A nanobody against a Brucella ArsR/SmtB family transcription factor

Target sequence: MKHYVPNRPIINELSQKLNALANPNRLSIIAHLNNGEMTVGTLADAVGLGQSALSQHLLKMKIIGLVQARKKGQLRFYSLTDELSNSLIGSAVVSELKRRHTIR

Starting nanobody (VHH): QVQLQESGGGLVQAGGSLRLSCAASAALSDDYIVGWYRQAPGKERAAAAAAYGGRPINAADSVKGRFTISRDNAKNTVYLQMNSLKPEDTAVYYCAAFNLRDDDNFYWGQGTQVTVSS

Predicted structure:
């Protein structure tokens, strides 16, 4: 069987996932959401972004499958997707962020 | 800067099909995510379908199997093929594009109305 080199679509897909994670604001968002879901306002304060700028990142992350949203009354809560948490690359990123947080 | 212009909206009967076009003023590299968003009266704008480098990456549950996104790089155009249309698909449809670099914002079209009658 042909197992020597992944084909171009597989390589492109992996590159796209890495590009999605290669952003300081998105990594900060991931680090905060790893502790549980948050509203846009609370997350904006935690990450140090204006709500408009945060909303742009969240929309991008939602479209590419890193985060998900749910409504509860008038509030919108964001959380990490199972897809991110269960992927090898996503799990590694989350674990590395958690490891660095606990280092003193 | 990239300008996006939607076309192809209109009135269609339930069960019908419609193809929306989104013409970009410049070539979009493969690291652009291009998507279609819709906003029904009184509702928030929501993603319908998106593609990354021409590959579909996201579709709302309500349109899965019915809407197909595609891209023609020679024409700098992204298409949304909408089949089996339902009255609840009635909305203004917007094309949007972005890449994953920190300093880029979304580029939005002006929208095109789709109305599905029963």
């Amino acid at each position: 069987m042909k197992h020597y080199v992944p084909n171009r679509p597989i390589i492109n897909e992996l590159s796209q996932k890495l590009n999605a994670l290669a952003n300081p604001n998105r990594l900060s968002i991931i680090a905060h959401l790893n502790n549980g879901e948050m509203t846009v306002g609370t997350l904006a304060d935690a990450v140090g972004l204006g709500q408009s700028a945060l909303s742009q990142h969240l929309l991008k992350m939602k479209i590419i499958g890193l985060v998900q949203a749910r409504k509860k009354g008038q509030l919108r809560f964001y959380s990490l997707t199972d897809e991110l948490s269960n992927s090898l690359i996503g799990s590694a990123v989350v674990s590395e962020l958690k490891r660095r947080h606990t280092i003193r | 800067q990239v300008q996006l212009q939607e076309s192809g909206g209109g009135l269609v009967q339930a069960g019908g099909s419609l193809r929306l076009s989104c013409a970009a003023s410049a070539a979009l590299s493969d690291d652009y995510i291009v998507g279609w968003y819709r906003q029904a009266p009184g509702k928030e704008r929501a993603a319908a379908a998106a593609a990354y480098g021409g590959r579909p990456i996201n579709a709302a549950d309500s349109v899965k199997g019915r809407f197909t996104i595609s891209r023609d790089n020679a024409k700098n155009t992204v298409y949304l093929q909408m089949n089996s249309l339902k009255p609840e698909d009635t909305a203004v449809y917007y094309c949007a594009a972005f890449n994953l670099r920190d300093d880029d914002n979304f580029y939005w079209g002006q929208g095109t109305q789709v109305t599905v009658s029963s």

The site is a largely helical face of the target, where hydrophobic A20, L59, I63 and I64 lie among polar Q16, N19 and Q56 and basic R26 and K60. Residues are numbered sequentially along each chain, not by an antibody scheme. Every structure and binding change here comes from a computational model, and none is measured.

The first variant carries F98H and R101N in the binder's CDR3. F98 rests against target K60 and I63, while R101 has no consistent partner. Determine whether binding rises.

Prediction: No, it stays about flat, and neither mutation is kept. H98 retains target K60 but loses I63. N101 hydrogen-bonds to target N19, which binder L100 stops touching. Gains and losses may cancel.

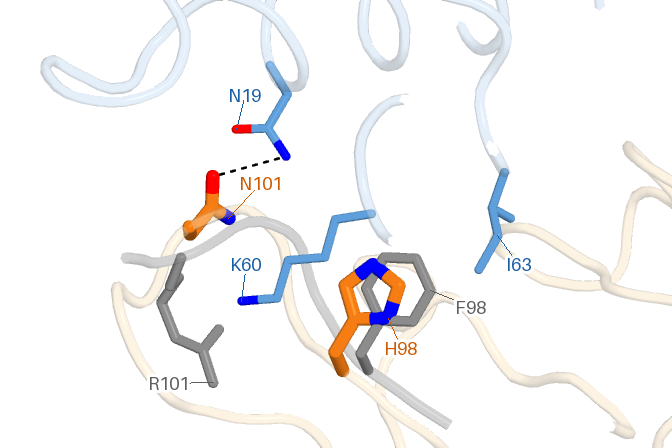
F98H and R101N near target N19, K60 and I63, with old side chains gray, new ones orange and target residues blue. Only one of the repeated predictions is pictured each time, with dashes for its possible hydrogen bonds; the text goes by what most predictions agree on, which may be fewer bonds.

Does F98M alone, replacing the ring that meets target K60 and I63, weaken the interaction?

Prediction: Yes, it weakens it. The model cannot place this variant reliably, so its contacts are unknown. Methionine is hydrophobic but flexible, which suggests that the flat shape of a ring matters here.

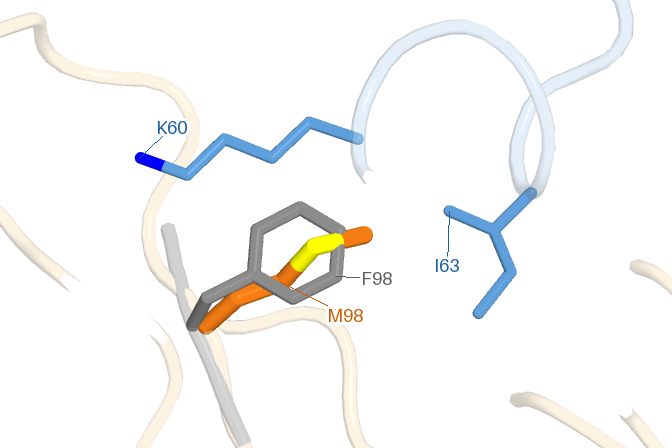
F98M beside target K60 and I63.

Binder L100 lies against target N19, A20 and R26, F106 against Q56, L59, K60 and I63, and F98 against K60 and I63. Would F98E, L100W and F106L together make binding worse or better?

Prediction: Much worse, with no dependable bound structure. Two aromatic rings are removed and a leucine is enlarged, so several contacts may suffer, but no single mutation can be blamed.

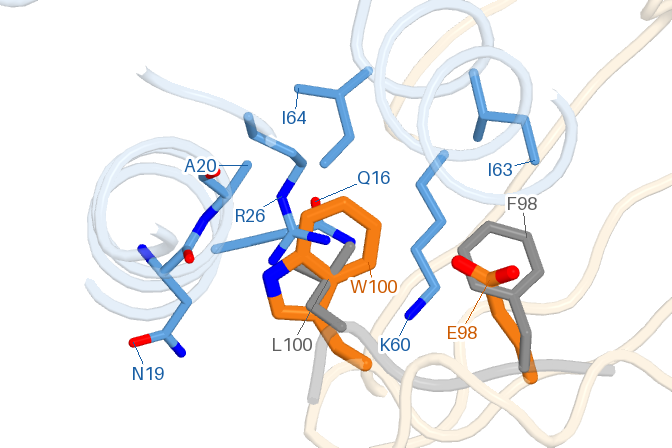
L100W and F98E with target Q16, N19, A20, R26, K60, I63 and I64.

In CDR2, R55 touches target E13 and hydrogen-bonds to Q16, while N58 hydrogen-bonds to the backbone of target I63. In CDR3, the N99 backbone bonds to target K60. Is a variant with R55E, N58Y and N99T at least as good as the best design so far?

Prediction: Yes, it surpasses it, and all three mutations carry forward. E55 meets target P9, Y58 lies against I63, and T99 preserves the backbone bond to K60. Binder Y52 also gains target N12, and L100 gains Q16. An aromatic face plausibly suits the hydrophobic I63, though the credit belongs to the set.

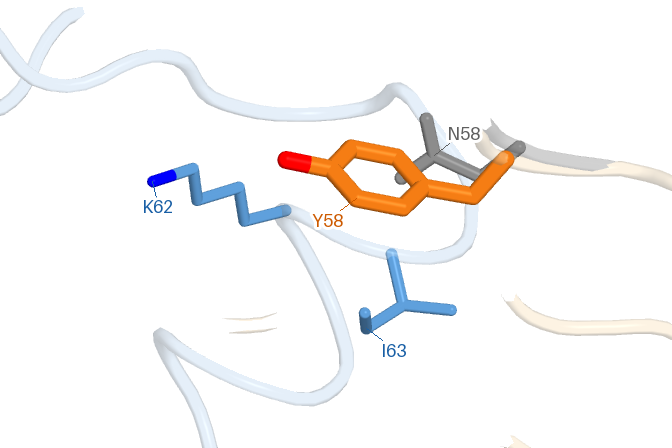
N58Y beside target K62 and I63.

Binder F98 contacts target K60 and I63, and the T99 backbone bonds to K60. L100 now touches target Q16, N19, A20 and I64, with a backbone bond to R26. True or false: F98D, T99D and L100W together would favor binding.

Prediction: False; they strongly disfavor it, and the binder's placement becomes uncertain. Aspartates might seem suited to a lysine, but they offer little nonpolar surface, and tryptophan may crowd the leucine's space.

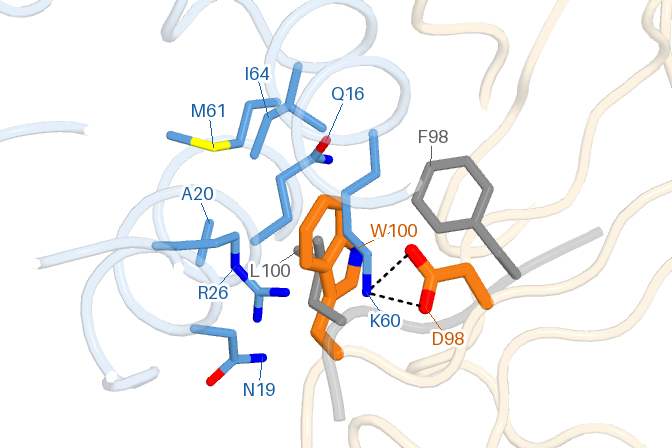
L100W and F98D with target Q16, N19, A20, R26, K60, M61 and I64.

I33 in CDR1 only grazes target Q16, I63 and I64, and A50 in CDR2 just reaches I63. Determine whether binding rises after I33W and A50V.

Prediction: No, it falls sharply, leaving no trustworthy model of the complex. Both mutations add bulk near target I63, so light contact may not mean spare room.

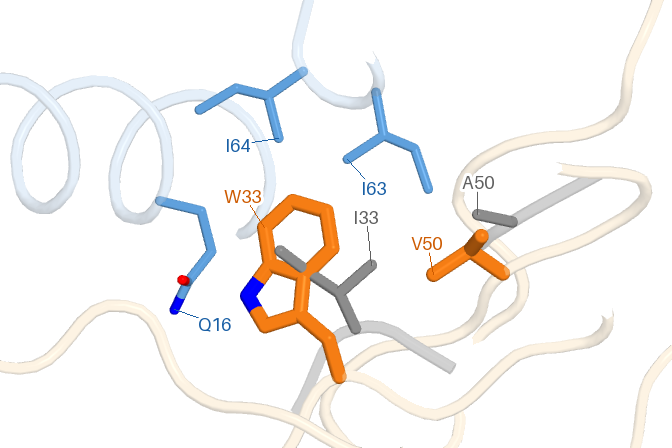
I33W and A50V near target Q16, I63 and I64.

Does F98D on its own, putting a carboxylate where the ring meets target K60 and I63, weaken the interaction?

Prediction: Yes, greatly, and no reliable arrangement emerges. This mutation alone is enough to do heavy damage. The ring probably covers I63 and the hydrocarbon stem of K60, a job that a short, charged side chain cannot do.

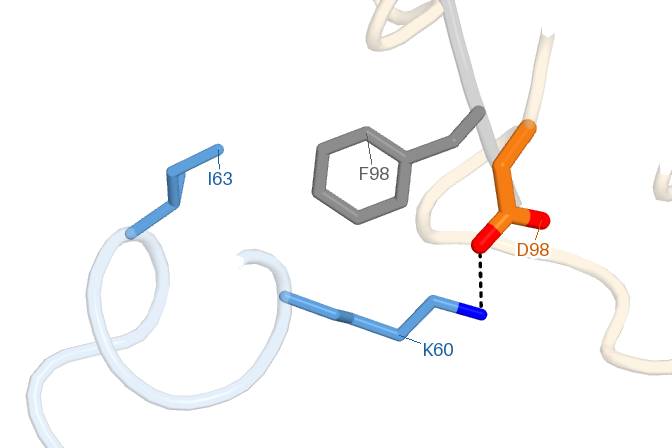
F98D beside target K60 and I63.

Binder Y52 lies against target N12 and Q16, F98 against K60 and I63, and L100 against Q16, N19, A20 and I64. Would Y52M, F98D and L100W together make binding worse or better?

Prediction: Far worse, with the docking unresolved. F98D could account for this by itself, so we learn little about the other two mutations.

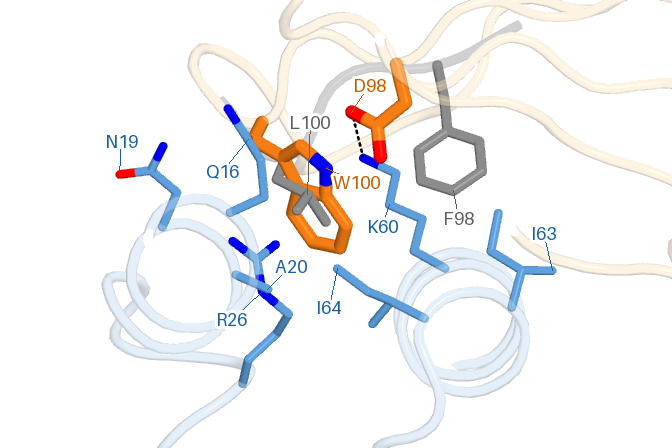
L100W and F98D with target Q16, N19, A20, R26, K60, I63 and I64.

I33M changes the binder residue that brushes target Q16, I63 and I64. Does this variant at least match the best design so far?

Prediction: No, it falls far short, and its position on the target is unclear. Such light contacts do not explain so large a loss. The branched isoleucine may help support the neighboring binder loops.

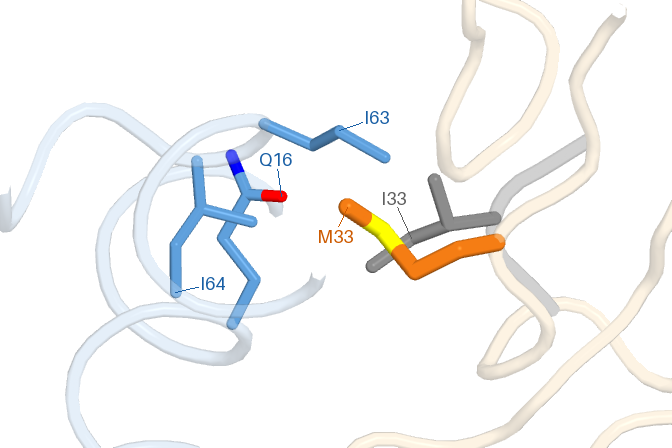
I33M near target Q16, I63 and I64.

True or false: F98K, substituting lysine for the ring against target K60 and I63, would favor binding.

Prediction: False; it heavily disfavors binding and yields no credible complex. Repulsion from K60 may contribute, but aspartate also fares badly, so loss of the ring is the likelier shared cause.

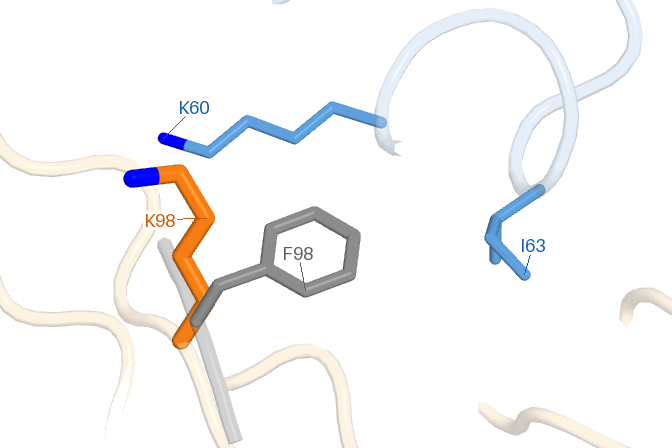
F98K beside target K60 and I63, with the variant laid onto the earlier design's pose.

Neither R101 nor N105 in CDR3 holds a lasting contact with the target. Determine whether binding rises after R101L and N105G.

Prediction: Yes, it rises, and both mutations join the best design so far. L101 settles against target N19, and G105 lightly touches Q56 and K60. Leucine adds contact while removing a positive charge from a loop that faces basic residues, and glycine may ease the loop's turn. Their separate contributions are unknown.

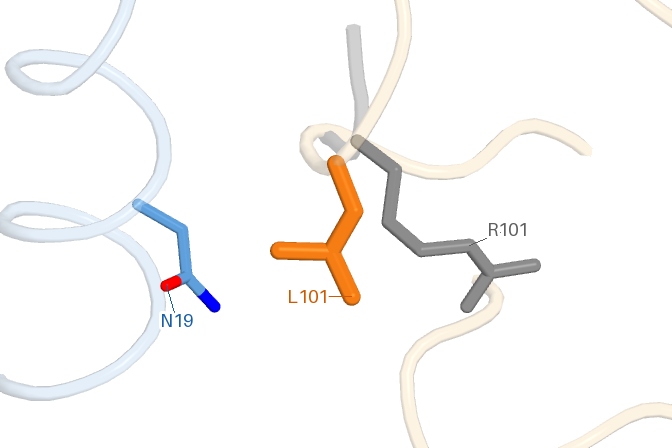
R101L beside target N19.

Binder Y58 covers target I63, L100 touches Q16, N19, A20 and I64, and D103 hydrogen-bonds to N23 and N25. Do Y58F, L100T and D103L together weaken the interaction?

Prediction: Yes, severely, and the model finds no convincing fit. Threonine offers less nonpolar surface than leucine, and L103 cannot make the aspartate's side-chain hydrogen bonds. Either could matter, and Y58F cannot be judged separately.

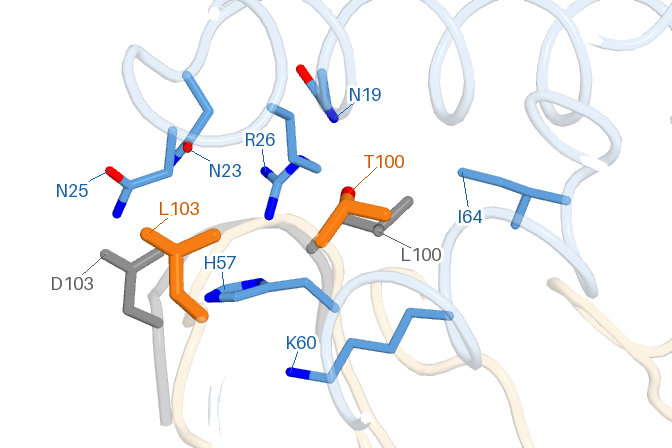
L100T and D103L with target N19, N23, N25, R26, H57, K60 and I64.

I57 in CDR2 makes only glancing contact with target Q16, I63 and I64. Would I57R make binding worse or better?

Prediction: Much worse, with no settled binding orientation. A long, charged side chain probably fits poorly beside the two target isoleucines.

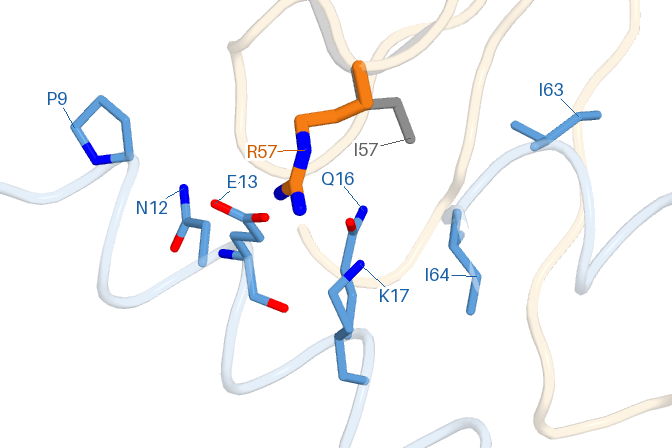
I57R near target P9, N12, E13, Q16, K17, I63 and I64, with the variant laid onto the earlier design's pose.

Binder F106 sits against target Q56, L59 and K60, and F106Y adds a hydroxyl to its ring. Is this variant at least as good as the best design so far?

Prediction: No, it falls well below that bar and cannot be docked with confidence. The tip of the ring may have no room for a hydroxyl, or no partner to make up for the water that group would lose.

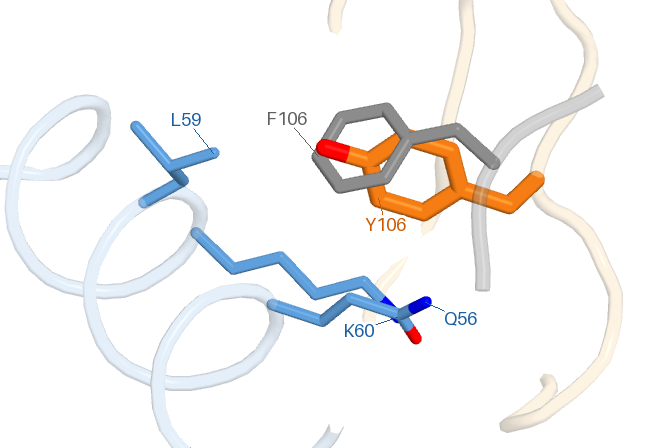
F106Y beside target Q56, L59 and K60.

Binder D103 hydrogen-bonds to target N23 and N25. True or false: D103N would favor binding.

Prediction: False; it disfavors binding. N103 loses those bonds and only skims target K60. Since the two side chains are similar in size, the carboxylate's charge or its ability to accept hydrogen bonds probably matters.

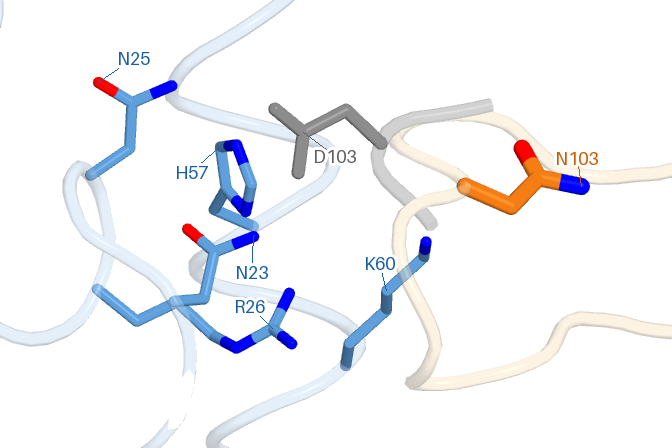
D103N with target N23, N25, R26, H57 and K60.

Binder I33 lightly meets target Q16, I63 and I64, while Y58 rests on I63. Determine whether binding rises after I33D and Y58P.

Prediction: No, it drops steeply, and the bound arrangement is in doubt. Aspartate brings charge toward a hydrophobic patch, while proline removes the aromatic ring and constrains the backbone. Either could be responsible.

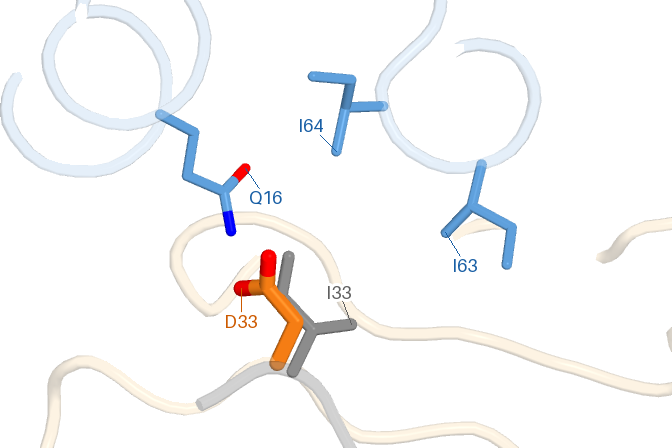
I33D near target Q16, I63 and I64, with the variant laid onto the earlier design's pose.

Binder Y52 lies along target N12 and Q16. Does removing its hydroxyl through Y52F weaken the interaction?

Prediction: No, the interaction tightens, and F52 is carried forward. It touches the same target residues, so the contacts alone do not explain the gain. The ring may do the useful work, with the hydroxyl only costing energy to strip of water.

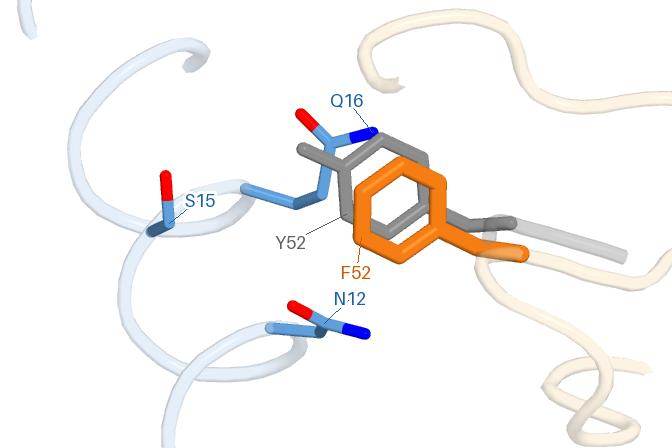
Y52F beside target N12, S15 and Q16.

Binder I57 grazes target I63 and I64, and F98 contacts K60 and I63. D103 now hydrogen-bonds to target N23 and lies against H57. Would I57L, F98I and D103P together make binding worse or better?

Prediction: Far worse, with no reliable placement. Losing the ring at 98 and the carboxylate at 103 fits the earlier single-mutation losses, but the effect of I57L remains unknown.

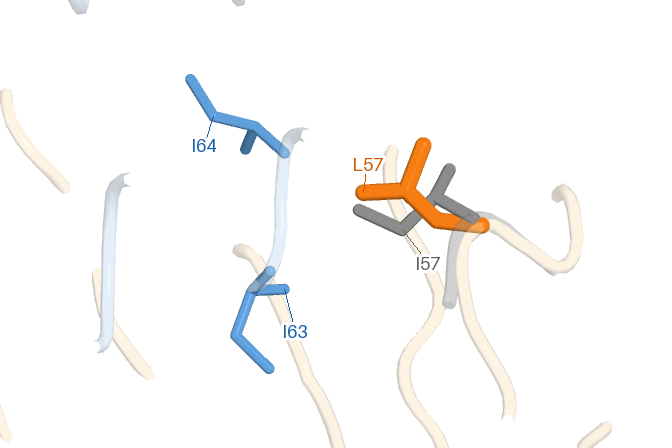
I57L near target I63 and I64.

The best design overall carries Y52F, R55E, N58Y, N99T, R101L and N105G. It is predicted to bind far better than the starting nanobody, with moderate confidence in the modelled interface.

Final sequence: QVQLQESGGGLVQAGGSLRLSCAASAALSDDYIVGWYRQAPGKERAAAAAAFGGEPIYAADSVKGRFTISRDNAKNTVYLQMNSLKPEDTAVYYCAAFTLLDDDGFYWGQGTQVTVSS

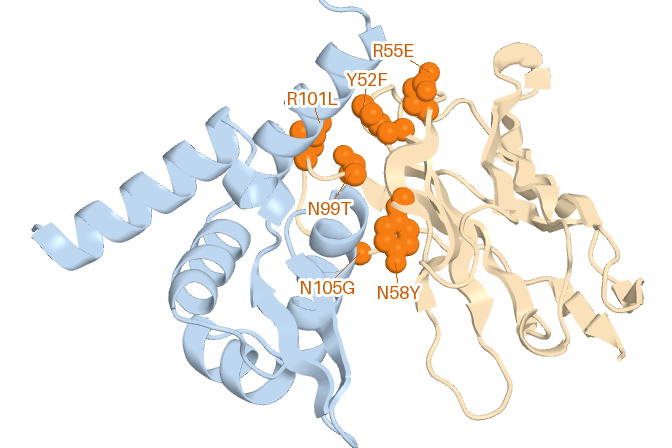
The whole final complex, with the target pale blue, the binder pale orange and side chains that differ from the start as orange spheres.

The predictions favor a binder that lays aromatic rings on this helical face: F98 against target K60 and I63, F106 against Q56, L59 and K60, and F52 along N12 and Q16. Y58 on target I63 and L101 on N19 also belong to the favored design, though each arrived with other mutations. Binder L100 spans target Q16, N19, A20, K60 and I64. Every variant replacing it fares badly, but none tests it alone.

Polar contacts complete the modelled interface. The CDR3 backbone at 99, 102 and 104 bonds to target K60, at 100 to R26, and at 106 to Q56. Aspartate is preferred at binder 103, near target N23 and H57, and framework E44 forms a salt bridge with target R76.

The predictions argue against charged or ringless side chains at binder 98, a hydroxyl at 106, neutralizing D103 and arginine at 57. They also favor keeping I33, where even methionine is costly despite how little the isoleucine touches the target.